# Side-chain swaps in a nanobody against YdfH

The target is the putative HTH-type transcriptional regulator YdfH from Pseudomonadota.

Target sequence: MALLKSAKSGRPMPLARQVYDELHKRILRFELKPYQVLSEASVSEMLGVSRTPAREALTKLAENKFVDVVPQRGSQVAPLRLEDLDRSQFMREALEVALLRRAMSSGEGAALVKGLRKEITLQRTYVTFEDTESFYASDEAFHGLIAEYAKQPSVLPEILRLKDHMDRFRHLMVAAVEDLDTIIKQHIAIADAIEAGDEALAEERMIKHLRRIFDYIDEARDKFPDYFEQSEEHVRAAR

Starting nanobody, numbered sequentially: QVQLQESGGGLVQAGGSLRLSCAASGNSYSLYRMGWYRQAPGKEREFVAAITSDGNTRYADSVKGRFTISRDNAKNTVYLQMNSLKPEDTAVYYCASFFGLYWGQGTQVTVSS

Here is the predicted structure of the unmutated complex.
């Protein structure tokens, strides 16, 4: 049983947020598996907190679709749903393309490209040292630069929230090594299009880059069918 | 809204060929990845083949080399050319988009011995 520590000095993060963050992390990494029951009592016992912050965290997880509230069963970890992937990918594409378009029209394309190429250089280094965590932080920074040059850095947290649903699919396929060199090549291709001032090409390359997740879905369903929602209604929805 | 309409099913002798068509409507995102699934009587629906709008294809092992998926992006139409048909290919074939989130009504394919 793990206990959450209180904040030290300064203003502490509310316990409900600490509980949310810990449960969310375990859900993304399949440490809490699809369909696993998460009652207020079990969360309280697991994390050493009272029922109030446990309930608040579970409510927030349900609002963000990481937990289902099932009548007469309570809360359980949500399965992987194609509907969640569809929604999250659609919204991420719309936001990231809009940011890219605004960043390219800012007149600061040369400075943007310089920053993007710096992140690409870091990414190559992280691959060489097998530092996957830093690689994905640099990937995030790459997209963050585009938001910054679009003068919309406040949109980045929304994109990261959408990415969390897609990251569940990625974490599921951890053993199927993601080709980080392919990610770097796609980042280079996007930077090249931005440098050339070719907005249509940059958008096309960004969309291709964002759609990498589609390469995982069939294999993930084959290897982990029990983690995906089985919808008999979709089988019969040929109505 | 995605709408999928299959056609081209029918009865064919083993060793024969059949070509299925799927007329689709929807936005380019929803129709980016389209494909075919099939369901034999008493069995679960299974993946057959898929194709993206940029031409990348994927096939189930059971149909590799015998089936060919293709698409005409201008017409939003996906085709499944089925050659060297076997009785075990007998099923209702469903056109699908987005990994099977959207389905058509299906078309029956029956392969006789």
């Amino acid at each position: 049983m793990a206990l959450l520590k209180s904040a030290k000095s300064g203003r502490p993060m509310p316990l409900a947020r600490q509980v949310y963050d810990e449960l969310h992390k375990r859900i993304l990494r399949f440490e809490l598996k699809p369909y696993q029951v998460l009652s207020e009592a079990s969360v309280s016992e697991m994390l050493g907190v009272s029922r109030t912050p446990a309930r608040e965290a579970l409510t927030k997880l349900a609002e963000n679709k990481f937990v289902d509230v099932v009548p007469q069963r309570g809360s359980q970890v949500a399965p992987l749903r194609l509907e969640d992937l569809d929604r999250s990918q659609f919204m991420r594409e719309a936001l990231e393309v809009a940011l890219l378009r605004r960043a390219m029209s800012s007149g600061e394309g040369a400075a943007l490209v310089k920053g993007l190429r710096k992140e690409i250089t870091l990414q190559r280094t992280y691959v060489t040292f097998e530092d996957t965590e830093s690689f994905y932080a640099s990937d995030e920074a790459f997209h963050g630069l585009i938001a910054e040059y679009a003068k919309q850095p406040s949109v980045l947290p929304e994109i990261l929230r959408l990415k969390d649903h897609m990251d569940r699919f990625r974490h599921l396929m951890v053993a199927a090594v993601e080709d980080l060199d392919t990610i770097i090549k796609q980042h280079i291709a996007i930077a090249d299009a931005i440098e050339a001032g070719d907005e249509a090409l940059a958008e096309e390359r960004m969309i291709k880059h964002l759609r990498r997740i589609f390469d995982y879905i069939d294999e993930a369903r084959d290897k982990f069918p029990d983690y995906f929602e089985q919808s008999e209604e979709h089988v019969r929805a040929a109505r | 809204q995605v709408q999928l309409q299959e056609s081209g099913g029918g009865l064919v002798q083993a060793g024969g060929s059949l070509r299925l068509s799927c007329a689709a409507s929807g936005n380019s995102y929803s129709l980016y990845r389209m494909g075919w699934y099939r369901q034999a009587p008493g069995k679960e629906r299974e993946f057959v083949a898929a194709i993206t709008s940029d031409g990348n294809t994927r096939y189930a092992d059971s149909v590799k080399g015998r089936f060919t998926i293709s698409r005409d992006n201008a017409k939003n139409t996906v085709y499944l050319q089925m050659n060297s048909l076997k009785p075990e290919d007998t099923a209702v074939y469903y056109c699908a988009s987005f990994f099977g989130l959207y389905w058509g009504q299906g078309t029956q394919v029956t392969v006789s011995s």

All structures and changes in binding here are computed predictions, not measurements.

## Trial 1: Tyr32 to Asn, Phe99 to Leu, Tyr102 to Ser

The prediction for these swaps is strongly affinity-reducing. In the starting binder, Tyr32 rests against target Arg211 and Phe214, Phe99 against target Leu82, Phe214, Ile217 and Asp218, and Tyr102 hydrogen-bonds to target Asp86. Losing aromatic surface may hurt, but the variant has no reliable pose and no swap can be blamed alone.

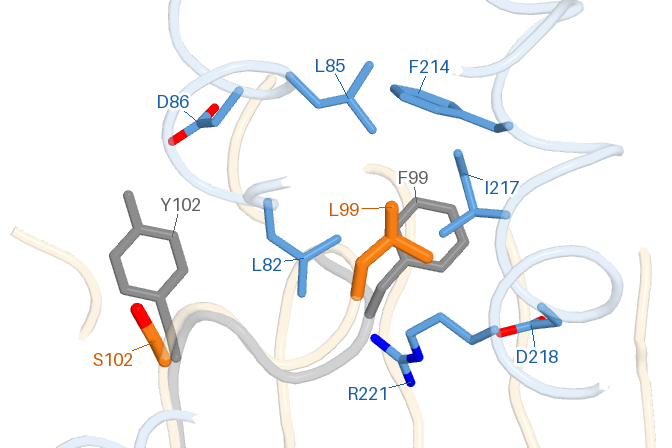
Phe99 to Leu and Tyr102 to Ser overlaid on the earlier pose, with old side chains gray, new ones orange and target residues, including Asp86 and Phe214, blue. The close-ups each come from a single predicted structure, whose polar contacts are dashed; the text counts only contacts that most of the models share.

## Trial 2: Tyr32 to Phe, Phe98 to Leu, Tyr102 to Phe

Modeling suggests that these swaps greatly loosen binding versus the current lead, still the starting design. Binder Phe98 lies against target Leu85, Asp86 and Phe214, which leucine may cover less well, while Phe102 lacks the hydroxyl to bond with that aspartate. The new contacts are uncertain.

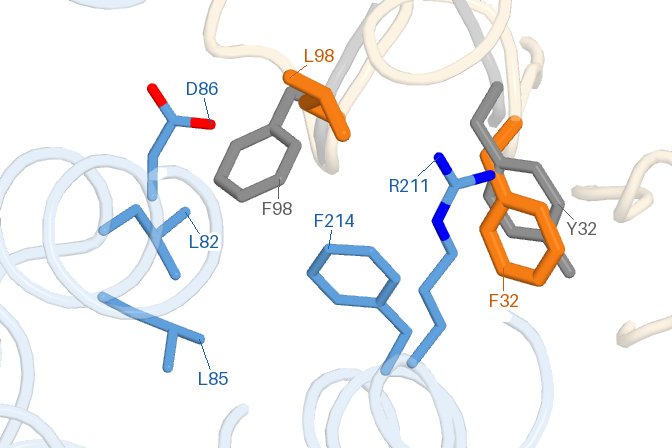
Phe98 to Leu and Tyr32 to Phe near target Leu85, Arg211 and Phe214.

## Trial 3: Tyr29 to Phe

Incorporating this swap is predicted to reduce affinity sharply. Tyr29, in the binder's CDR1 loop, hydrogen-bonds to the side chain and backbone of target Asp86 and touches Gln89, Phe90, Glu93 and Phe214. The variant cannot be placed confidently, but a ring without its hydroxyl may suit these partly acidic surroundings poorly.

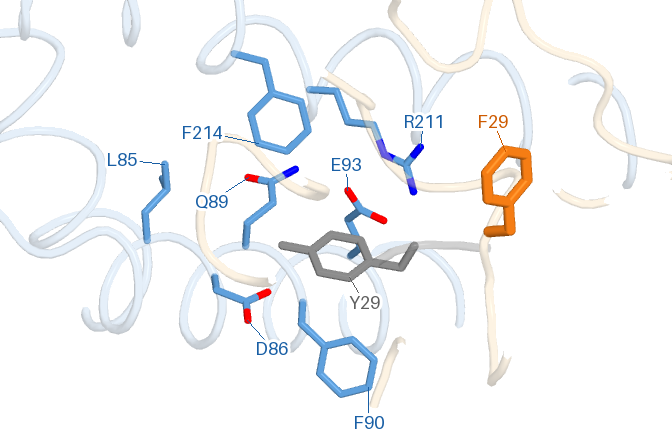
Tyr29 to Phe overlaid near target Asp86 and Phe90.

## Trial 4: Leu101 to Val

According to the model, valine likely diminishes binding. Leu101, in the binder's CDR3 loop, leans on target Leu82, Glu83 and Asp86. The shorter valine may not reach them, although no dependable pose confirms this.

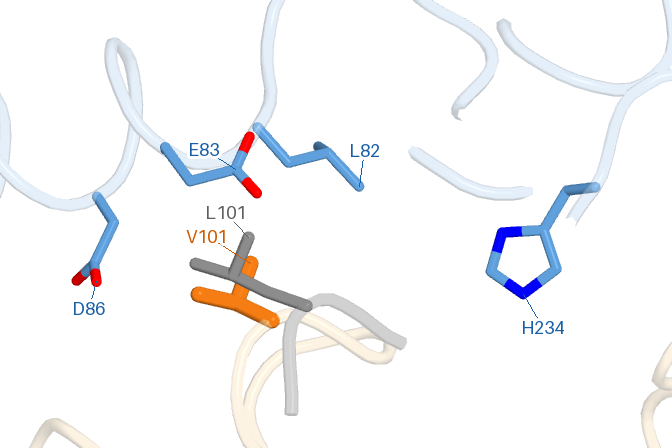
Leu101 to Val near target Leu82, Glu83 and Asp86.

## Trial 5: Tyr32 to Ser, Phe99 to Val, Leu101 to Tyr

This combination is predicted to be strongly affinity-reducing. It removes binder rings that meet target Phe214 and adds bulk beside target Leu82 and Glu83. Lost packing or crowding could be responsible, but the resulting geometry is unclear.

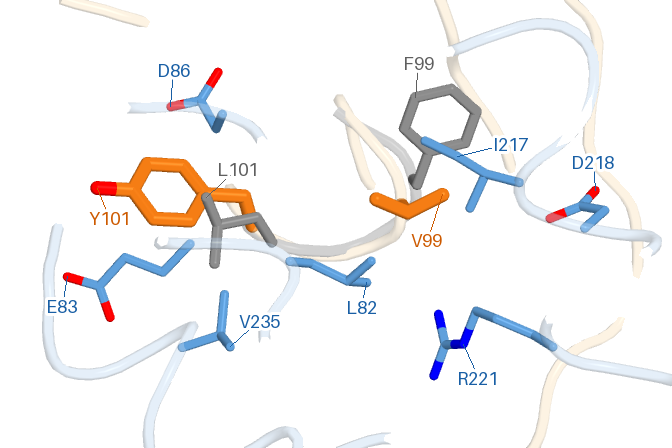
Phe99 to Val and Leu101 to Tyr near target Leu82, Glu83 and Ile217.

## Trial 6: Arg33 to Phe

Modeling suggests that this swap loosens binding relative to the current lead. Binder Arg33, in CDR1, forms a salt bridge with target Asp218. Wherever the uncharged ring settles, it cannot replace that pairing, which plausibly explains the loss.

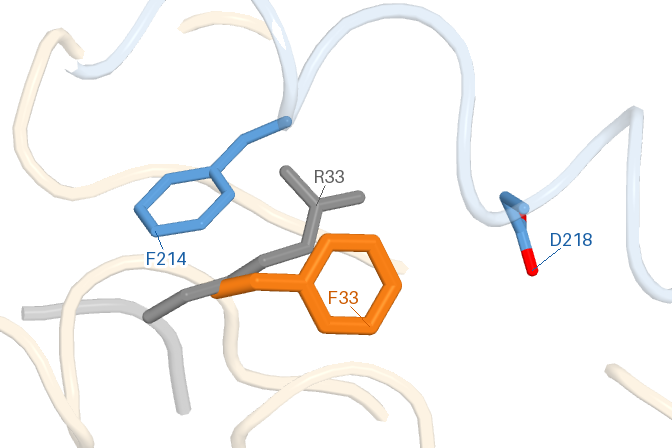
Arg33 to Phe near target Phe214 and Asp218.

## Trial 7: Tyr29 to Ile

Introducing isoleucine is expected to cut affinity substantially. Its side chain cannot reproduce tyrosine's hydrogen bonding to target Asp86, and no trustworthy pose emerges. As with phenylalanine, a pure hydrocarbon seems unwelcome here.

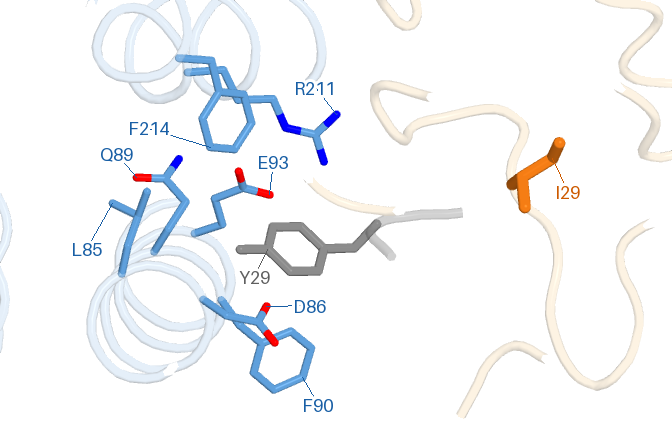
Tyr29 to Ile overlaid near target Asp86 and Glu93.

## Trial 8: Gly100 to Ile

By the model's account, this swap likely diminishes binding greatly. Binder Gly100 only grazes target Leu82 and the variant's placement is unresolved, so contacts do not explain the result. CDR3 may need glycine's small size or backbone freedom.

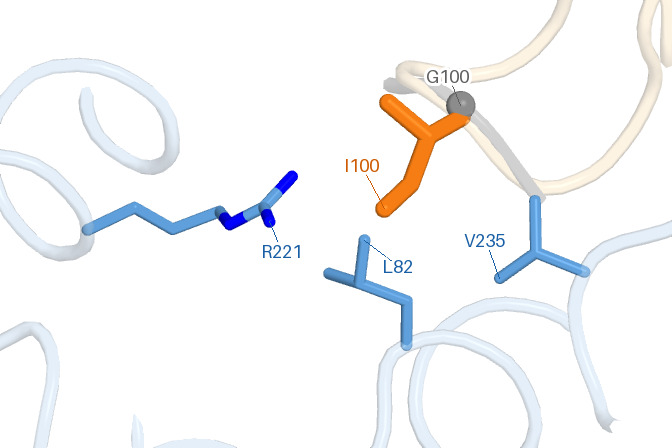
Gly100 to Ile near target Leu82, Arg221 and Val235.

## Trial 9: Tyr32 to His, Arg33 to Met, Phe99 to Tyr

The computed effect of this set is strongly affinity-reducing. Methionine cannot keep the salt bridge to target Asp218, and the other swaps alter rings beside target Phe214. Lost charge would fit trial 6, but the effects are inseparable and the new pose is uncertain.

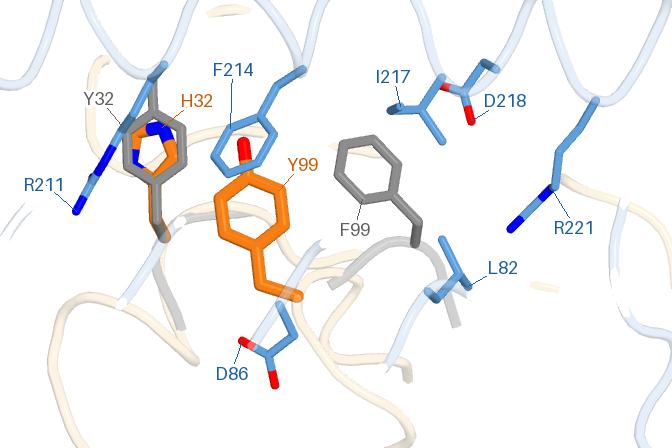
Phe99 to Tyr and Tyr32 to His overlaid near target Arg211 and Phe214.

## Trial 10: Tyr29 to Asn

The modeled complex suggests that asparagine tightens binding, and this variant becomes the current lead. Binder Asn29 keeps the hydrogen bonds to target Asp86 and the contact with Phe90, while shedding tyrosine's other packing.

The pose also shifts. Binder Asn27 now meets target Phe90, binder Ser28 hydrogen-bonds to target Arg211, and binder Ser30 to target Asp86. A smaller polar residue may let the neighboring loop settle against the target.

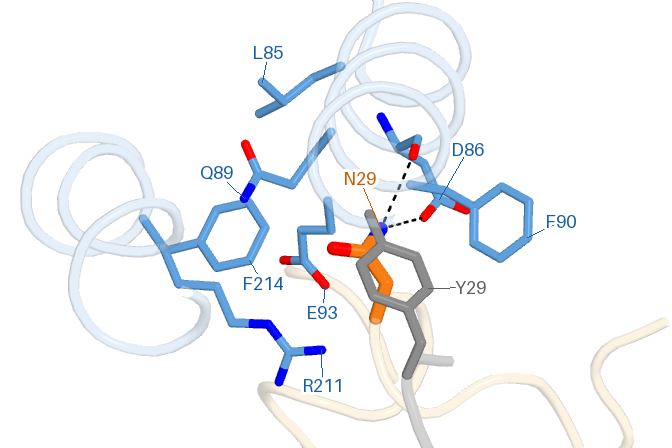
Tyr29 to Asn near target Asp86, Phe90 and Arg211.

## Trial 11: Asn29 to Leu, Phe99 to Ser, Tyr102 to Leu

Incorporating these swaps is predicted to reduce affinity sharply, so Asn29 stays. The leucines replace side chains that hydrogen-bond to target Asp86, and serine removes the ring lying against target Leu82, Phe214 and Ile217. Polarity seems mismatched at both patches, though the model finds no convincing pose.

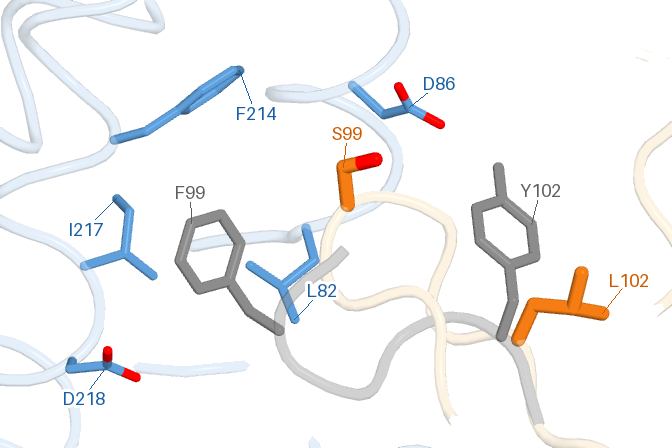
Phe99 to Ser and Tyr102 to Leu overlaid near target Asp86 and Ile217.

## Trial 12: Asn29 to Ser, Met34 to Ile, Thr52 to Asn

From what the model says, these swaps likely enhance binding, and all three enter the current lead. Binder Ser29 gives up asparagine's hydrogen bonds and only brushes the target around Asp86 and Phe90. Binder Arg58 also loses a salt bridge to target Asp222. Binder positions 34 (CDR1) and 52 (CDR2) make no lasting target contact before or after. The contacts do not explain the gain, and no single swap earns the credit.

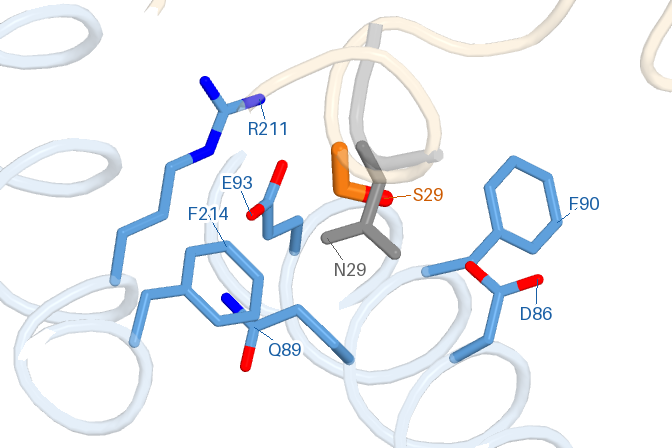
Asn29 to Ser near target Asp86, Gln89 and Phe90.

## Trial 13: Phe99 to Tyr

The prediction for this swap is roughly affinity-neutral, and the current lead keeps Phe99. Binder Tyr99 retains the packing against target Leu82 and Ile217, and its backbone still bonds to target Arg221. Packing against target Phe214 gives way to a hydrogen bond with that residue's backbone, apparently an even trade.

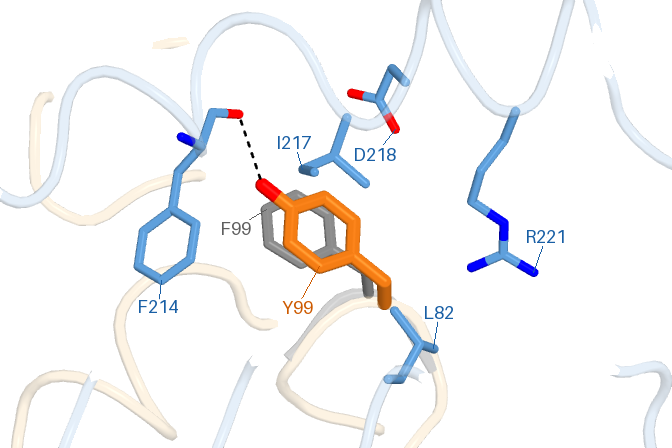
Phe99 to Tyr near target Phe214, Ile217 and Arg221.

## Trial 14: Asn27 to Ser, Arg58 to Lys, Phe99 to Leu

Modeling suggests that these swaps greatly loosen binding. In the current lead, Asn27 touches target Phe90, Arg58 in CDR2 pairs with target Asp218, and Phe99 covers a hydrophobic patch. Each replacement keeps the broad chemistry, so shape and reach may matter, although the new contacts are unknown.

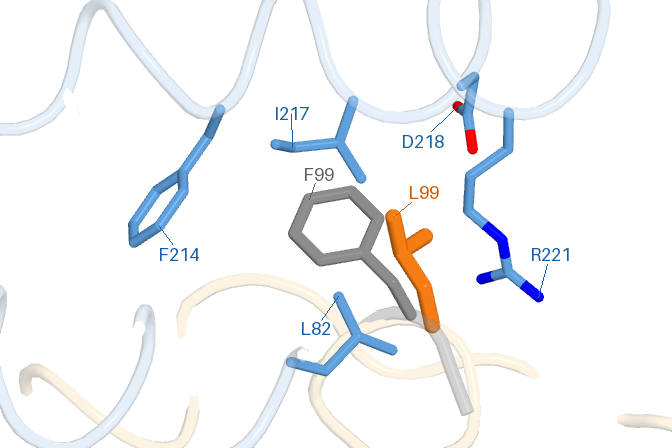
Phe99 to Leu overlaid near target Leu82, Phe214 and Ile217.

## Trial 15: Asn27 to Ala, Ser30 to Val, Leu101 to Thr

Making these swaps is expected to lower affinity substantially. Valine lacks serine's hydroxyl where the binder hydrogen-bonds to target Asp86, while alanine and threonine offer less surface to target Phe90 and Leu82, respectively. Any of these could contribute, and the variant's pose is unsettled.

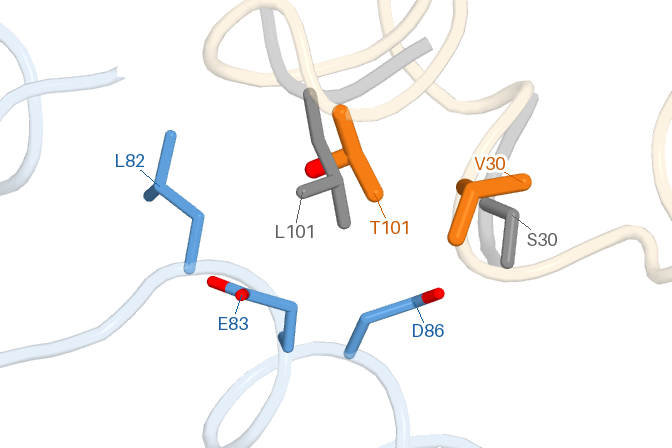
Leu101 to Thr and Ser30 to Val overlaid near target Leu82 and Asp86.

## What the target wants from a binder

The best design comes from trial 12 and carries Tyr29 to Ser, Met34 to Ile and Thr52 to Asn. It is predicted to bind far better than the start, with moderate confidence in its interface.

Final sequence: QVQLQESGGGLVQAGGSLRLSCAASGNSSSLYRIGWYRQAPGKEREFVAAINSDGNTRYADSVKGRFTISRDNAKNTVYLQMNSLKPEDTAVYYCASFFGLYWGQGTQVTVSS

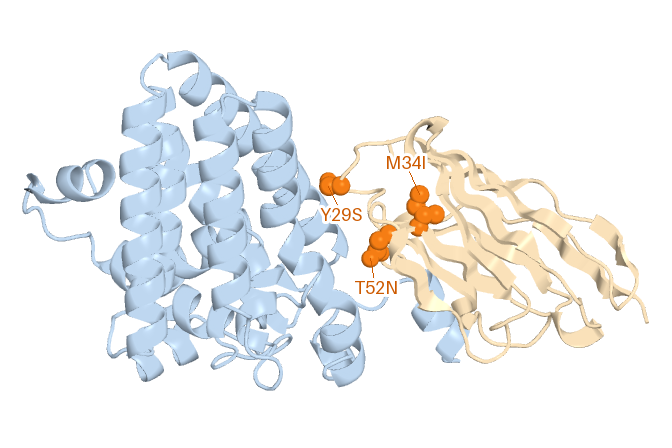
The final complex, with target pale blue, binder pale orange and side chains changed from the start as orange spheres.

The predictions favor large aromatic or hydrophobic binder residues against the target helices bearing Leu82 and Phe214: Tyr32, Phe98, Phe99 and Leu101. Position 99 also accepts tyrosine, whereas smaller residues there fare badly, though they appear only alongside other swaps.

Around this core, the favored design offers polar partners: Ser30 and Tyr102 for target Asp86, Ser28 for target Arg211, and Arg33 and Arg58 for target Asp218. Its Asn27 rests against target Phe90.

At binder position 29, the predictions favor a small polar residue and disfavor purely hydrophobic ones. They also argue against removing the charge of Arg33, shortening Leu101 or adding bulk at Gly100.